Mutating a nanobody against Immunity protein 50

The starting design is a 117-residue nanobody set against Immunity protein 50 from Actinacidiphila. It meets the target with all three of its binding loops, the CDRs, and with part of its framework. Every structure and outcome described here is a computational prediction, not a measurement.

Target sequence: MDGSDWLRLMDSSEALARLYTRPPDLASFDLFSVHIDERDTSLTLGFALDSLPERPPREWTEKGLNAFEFFLTFEGISHLRIDGWYGSRADSVTLTTGAPGEIRTEIRGDGFSASWDARRARVLRIRAYLAARHE

Starting nanobody sequence: QVQLVESGGGLVQSGDSLRLSCTASGRTLSDEQVGWYRQAPGKRRELVADINDEGLTNYADSVKGRFTISRDNTKDTVYLQMNSLKPEDTAVYYCNAFFIELFRIYWGKGTQVTVSS

Numbering runs sequentially along each chain rather than by an antibody scheme. CDR1 lies along the target's Val123 to Arg125, CDR2 reaches the target's Ser12, Ala15, Trp60 and Arg125, and CDR3 covers a sheet surface bearing the target's His35, Thr44 and Phe71. Each mutant is made from the current lead, the best design so far, and compared with it.

The first mutant is Q33L, in CDR1. The binder's Gln33 hydrogen-bonds to the backbone of the target's Val123 and Arg125 and rests on Leu124 between them. The Q33L variant is predicted to lose affinity. It cannot be placed reliably on the target, so its contacts are unknown, but a leucine side chain cannot make those hydrogen bonds, which may explain the loss.

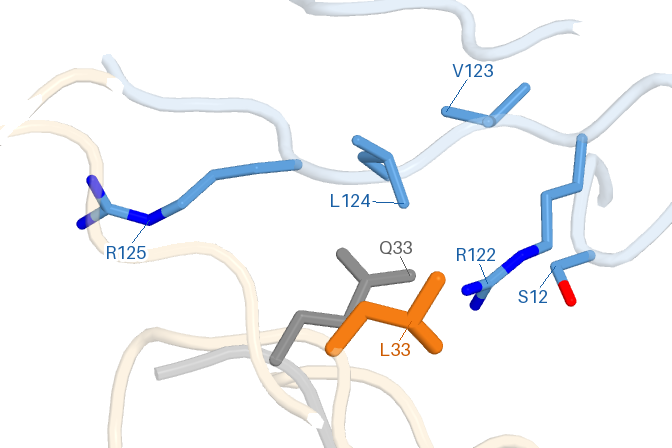
Q33L beside the target's Ser12 and Arg122 to Arg125, with the old side chain gray, the new one orange and target residues blue. Throughout, dashed lines are the polar contacts of just the one model drawn; a bond that most other predictions lack is treated as absent in the text.

I100T changes a CDR3 isoleucine that lies against the target's Phe71 and Arg125. Per the model, I100T probably impairs recognition of the target. No dependable binding arrangement emerges. Threonine is smaller and more polar, and plausibly covers the aromatic ring less well.

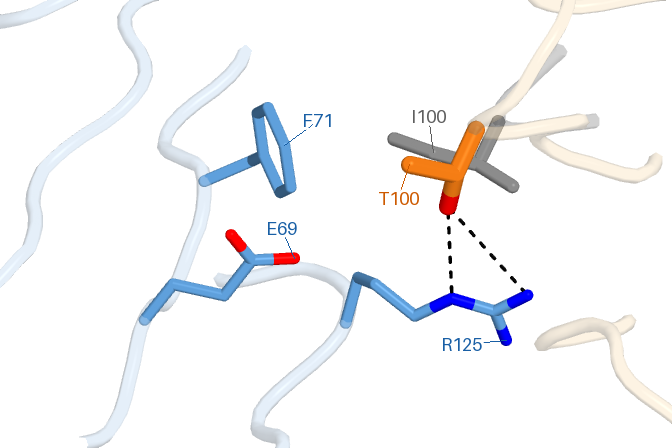
I100T with the target's Glu69, Phe71 and Arg125.

D53V/N96K replaces Asp53 in CDR2, which forms a salt bridge with the target's Arg125, and Asn96 in CDR3, which grazes the target's Arg122. This form is predicted to perform worse than the current lead, and its placement is uncertain. Removing a negative charge and adding a positive one could both be costly beside arginines, but their effects cannot be separated.

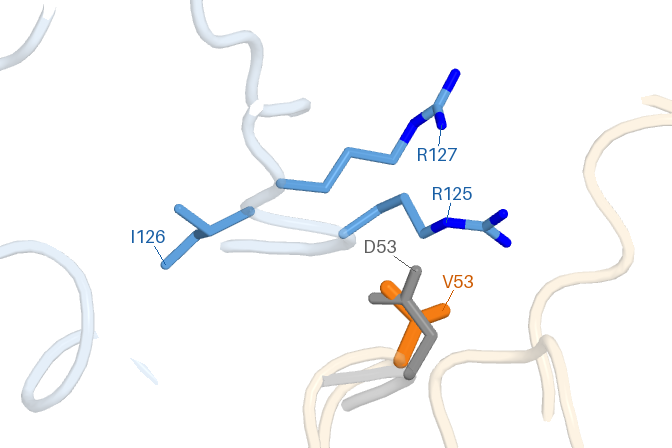
D53V, laid onto the earlier design's pose, near the target's Arg125, Ile126 and Arg127.

N52F alters a CDR2 asparagine that only brushes the target's Ile126. With N52F applied, predicted binding is greatly enhanced, and this mutant becomes the current lead. Phe52 nestles against the target's Ala15 and the stretch from Val123 to Ile126. Burying a ring on this largely nonpolar patch seems to outweigh the hydrogen bonds that the binder's Gln33 and Arg44 cease to make with the target's backbone.

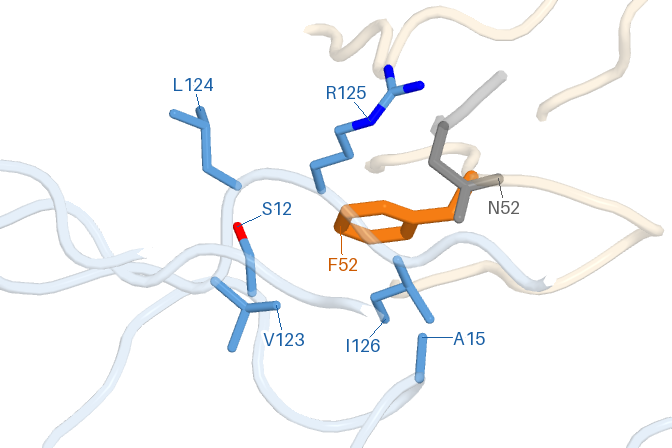
N52F among the target's Ser12, Ala15 and Val123 to Ile126.

D31W puts tryptophan in place of a CDR1 aspartate now in marginal contact with the target's Arg125. The variant is expected to keep about the same affinity, and it is not carried forward. Trp31 finds no lasting partner, while contacts elsewhere are both gained and lost. A large ring probably offers little unless it reaches the target.

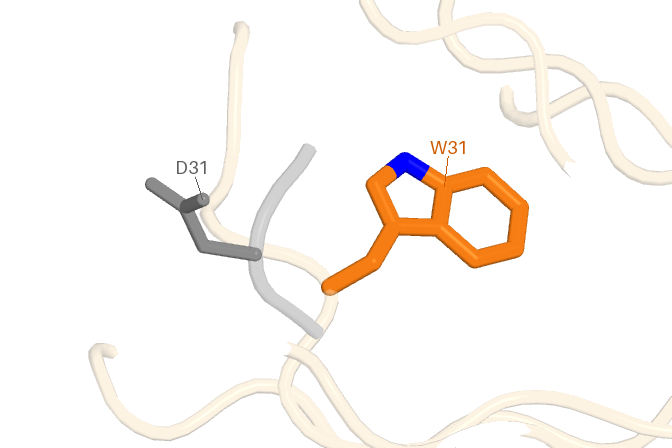
D31W, with the old binder laid onto the new pose and no target residue close enough to draw.

E54Q removes a charge from CDR2, where Glu54 touches the target's Trp60 and pairs with its Lys63, but also sits near its negatively charged Glu59. Per the model, E54Q probably enhances recognition, and it joins N52F in the current lead. Gln54 lies against the target's Arg127 and Ala128, hydrogen-bonding to the latter's backbone, and the binder's Gln33 regains its hydrogen bonds. The neutral amide likely escapes repulsion and finds a better partner, although the salt bridges from binder positions 32 and 54 are lost.

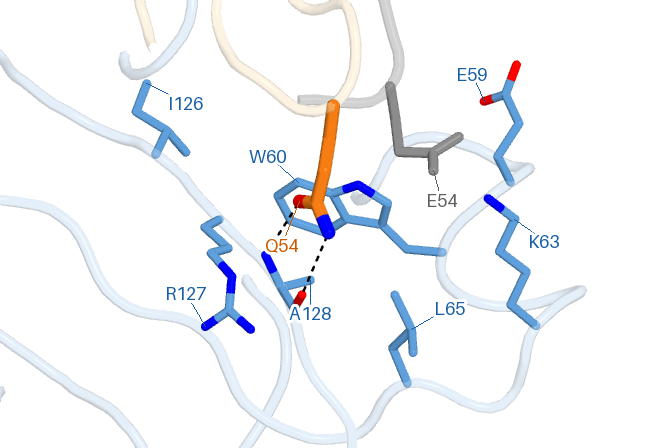
E54Q with the target's Glu59, Trp60, Lys63, Arg127 and Ala128.

I100M returns to the isoleucine resting on the target's Phe71 and Arg125. In the prediction, the I100M form performs on a par with the current lead, so isoleucine stays. Met100 touches the same residues. Taken with the threonine result, this suggests that the site needs a sizeable hydrophobic side chain but tolerates different shapes.

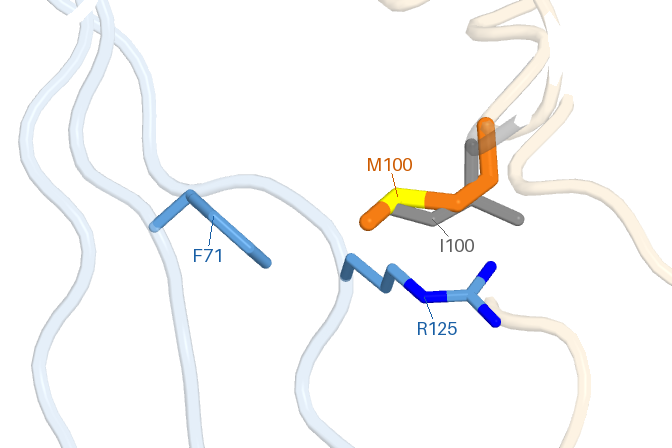
I100M next to the target's Phe71 and Arg125.

D50N/F98Y alters two loops. In CDR2, Asp50 hydrogen-bonds to the target's Ser12 and forms a salt bridge with its Arg122; in CDR3, Phe98 leans on the target's Leu124 and Arg125. With both mutations applied, modelled binding is sharply reduced. Asn50 loses the salt bridge and hardly reaches Ser12, while Tyr98 retains only Leu124. Either change could contribute.

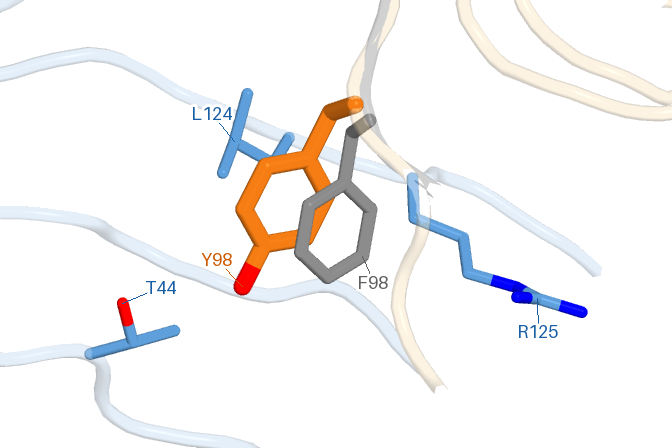
F98Y, from D50N/F98Y, with the target's Thr44, Leu124 and Arg125.

F98Y alone adds a hydroxyl to the ring lying on the target's Leu124 and Arg125. It yields a binder predicted to grip less firmly than the current lead. Tyr98 again lets go of Arg125, the binder's Asp53 loses its salt bridge, and the binder's Phe103 leaves the target's Thr44 and Phe71. The hydroxyl may be hard to accommodate without disturbing nearby packing. The loss is smaller than with the pair, implying that D50N carries its own cost.

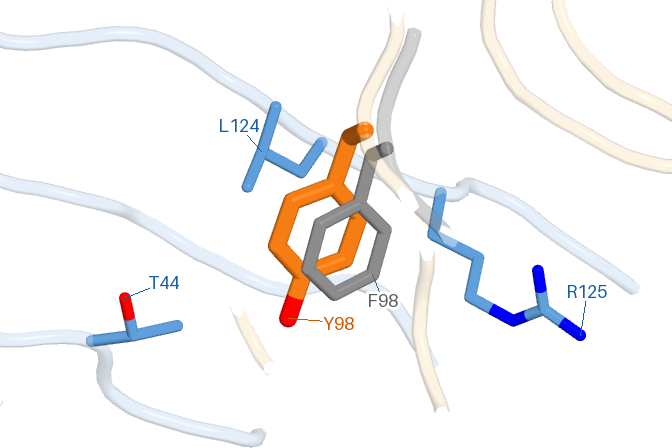
F98Y alone, with the target's Thr44, Leu124 and Arg125.

L56Y enlarges a CDR2 leucine tucked among the target's Ala15, Trp60 and Ile126. The L56Y variant loses predicted affinity. Tyr56 keeps Ala15 but trades the other partners for the target's Arg18, and the binder's Gln54 and Thr57 lose hydrogen bonds. Tyrosine is probably too bulky for the hydrophobic niche that leucine occupies.

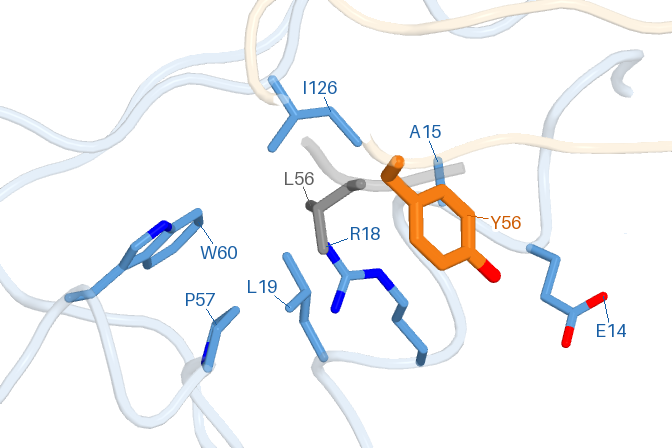
L56Y amid the target's Ala15, Arg18, Leu19, Trp60 and Ile126.

F98I/F103S replaces two CDR3 rings: Phe98, on the target's Leu124 and Arg125, and Phe103, on its His35, Thr44 and Phe71. This form is computed to perform far worse than the current lead. Ile98 touches the target's Arg122 and Leu124, while Ser103 reaches only His35, with which it forms a hydrogen bond. Lost aromatic coverage is the likely cause, though each mutation's share is unknown.

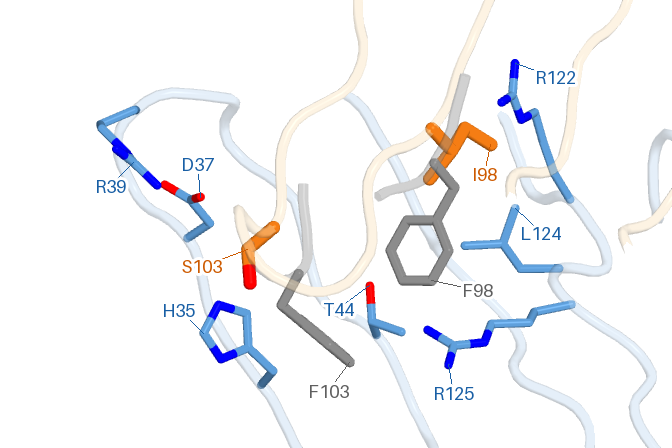
F98I/F103S with the target's His35, Thr44, Arg122, Leu124 and Arg125.

F52Y adds a hydroxyl to the CDR2 ring seated on the target's Ala15 and Leu124 to Ile126. With F52Y applied, binding is expected to be reduced. Tyr52 keeps that packing and even hydrogen-bonds to the backbone of the target's Val123, while the binder's Tyr37 and Asn58 lose hydrogen bonds to the target's Asp11 and Ser12. The new bond may not repay those losses and the cost of stripping water from the hydroxyl.

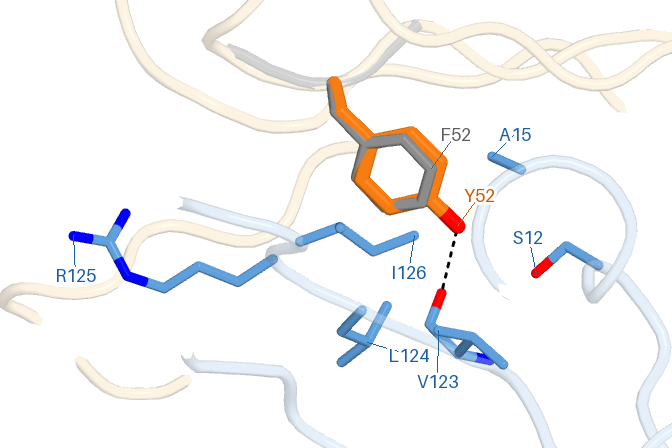
F52Y beside the target's Ser12, Ala15 and Val123 to Ile126.

D53N/L56N substitutes asparagine for Asp53, paired with the target's Arg125, and for Leu56, set against its Ala15, Trp60 and Ile126. The resulting binder is modelled to grip far less firmly. Asn53 has no stable contact, Asn56 merely skims the target's Arg18, and the binder's Gln54 loses its hydrogen bond. Giving up charge pairing and hydrophobic packing together plausibly accounts for the drop.

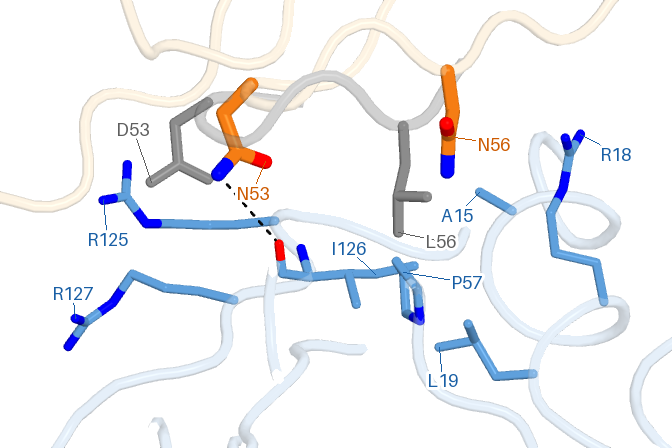
D53N/L56N near the target's Ala15, Arg18 and Arg125 to Arg127.

E32T/N58S shortens two side chains. Glu32 in CDR1 scarcely meets the target's Arg125, whereas Asn58 in CDR2 hydrogen-bonds to the backbone of the target's Ser12, Glu14 and Ala15. The variant is predicted to gain affinity and becomes the current lead. Thr32 makes no persistent contact, Ser58 still touches Ser12 and bonds to the Glu14 backbone, and the binder's Asp50 now also presses against Ser12. These contacts do not clearly explain the gain, and neither mutation can be credited alone.

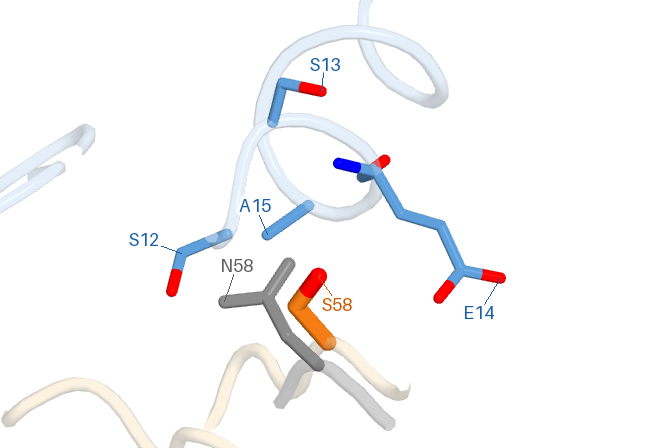
N58S alongside the target's Ser12 to Ala15.

F98N/F103N puts small amides where the phenylalanines cover the target's Leu124 and Arg125 and its His35, Thr44 and Phe71. Per the model, the pair probably impairs recognition. Asn98 keeps only Arg125, Asn103 just grazes His35, and the binder's Ile100 comes away from Phe71. This again suggests that the CDR3 hydrophobic residues work as a cluster.

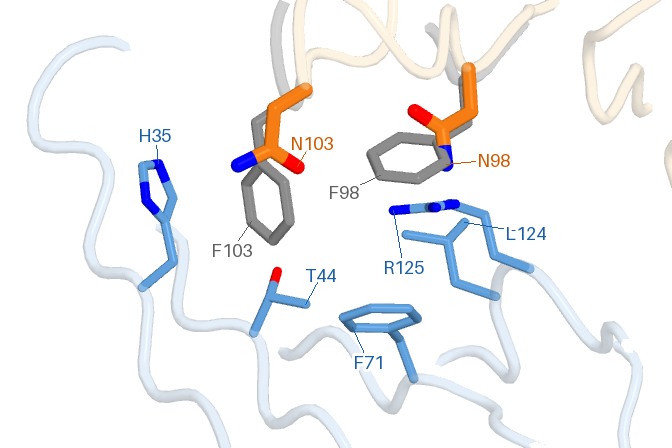
F98N/F103N with the target's His35, Thr44, Phe71, Leu124 and Arg125.

The best design overall is E32T/N52F/E54Q/N58S. It is predicted to bind far better than the starting nanobody, and its interface is modelled with confidence.

Final nanobody sequence: QVQLVESGGGLVQSGDSLRLSCTASGRTLSDTQVGWYRQAPGKRRELVADIFDQGLTSYADSVKGRFTISRDNTKDTVYLQMNSLKPEDTAVYYCNAFFIELFRIYWGKGTQVTVSS

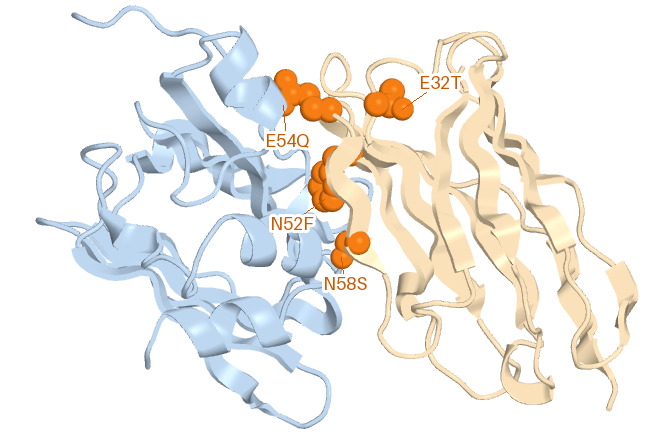
The final complex, with the target pale blue, the binder pale orange and the side chains of E32T/N52F/E54Q/N58S as orange spheres.

The predictions favor a binder that surrounds the target's Arg122 to Ala128 with hydrophobic packing and well-placed polar partners. On the binder, that means phenylalanine at 52, the source of the largest predicted gain, with leucine at 56 and phenylalanine at 98. Phe103 and an isoleucine or methionine at 100 extend the cover over the target's Phe71. The binder's Gln33 and Gln54 suit the target's backbone, and its Asp50 and Asp53 complement the target's arginines. Thr32 and Ser58 are favored as a pair, and the evidence for positions 50, 53 and 103 likewise comes from combined mutations.

The predictions argue against tyrosine at binder positions 52, 56 or 98, small polar replacements for the hydrophobic residues, leucine at 33, and neutralizing the aspartates that face arginines. Added bulk at 31, where it does not reach the target, brings no expected benefit.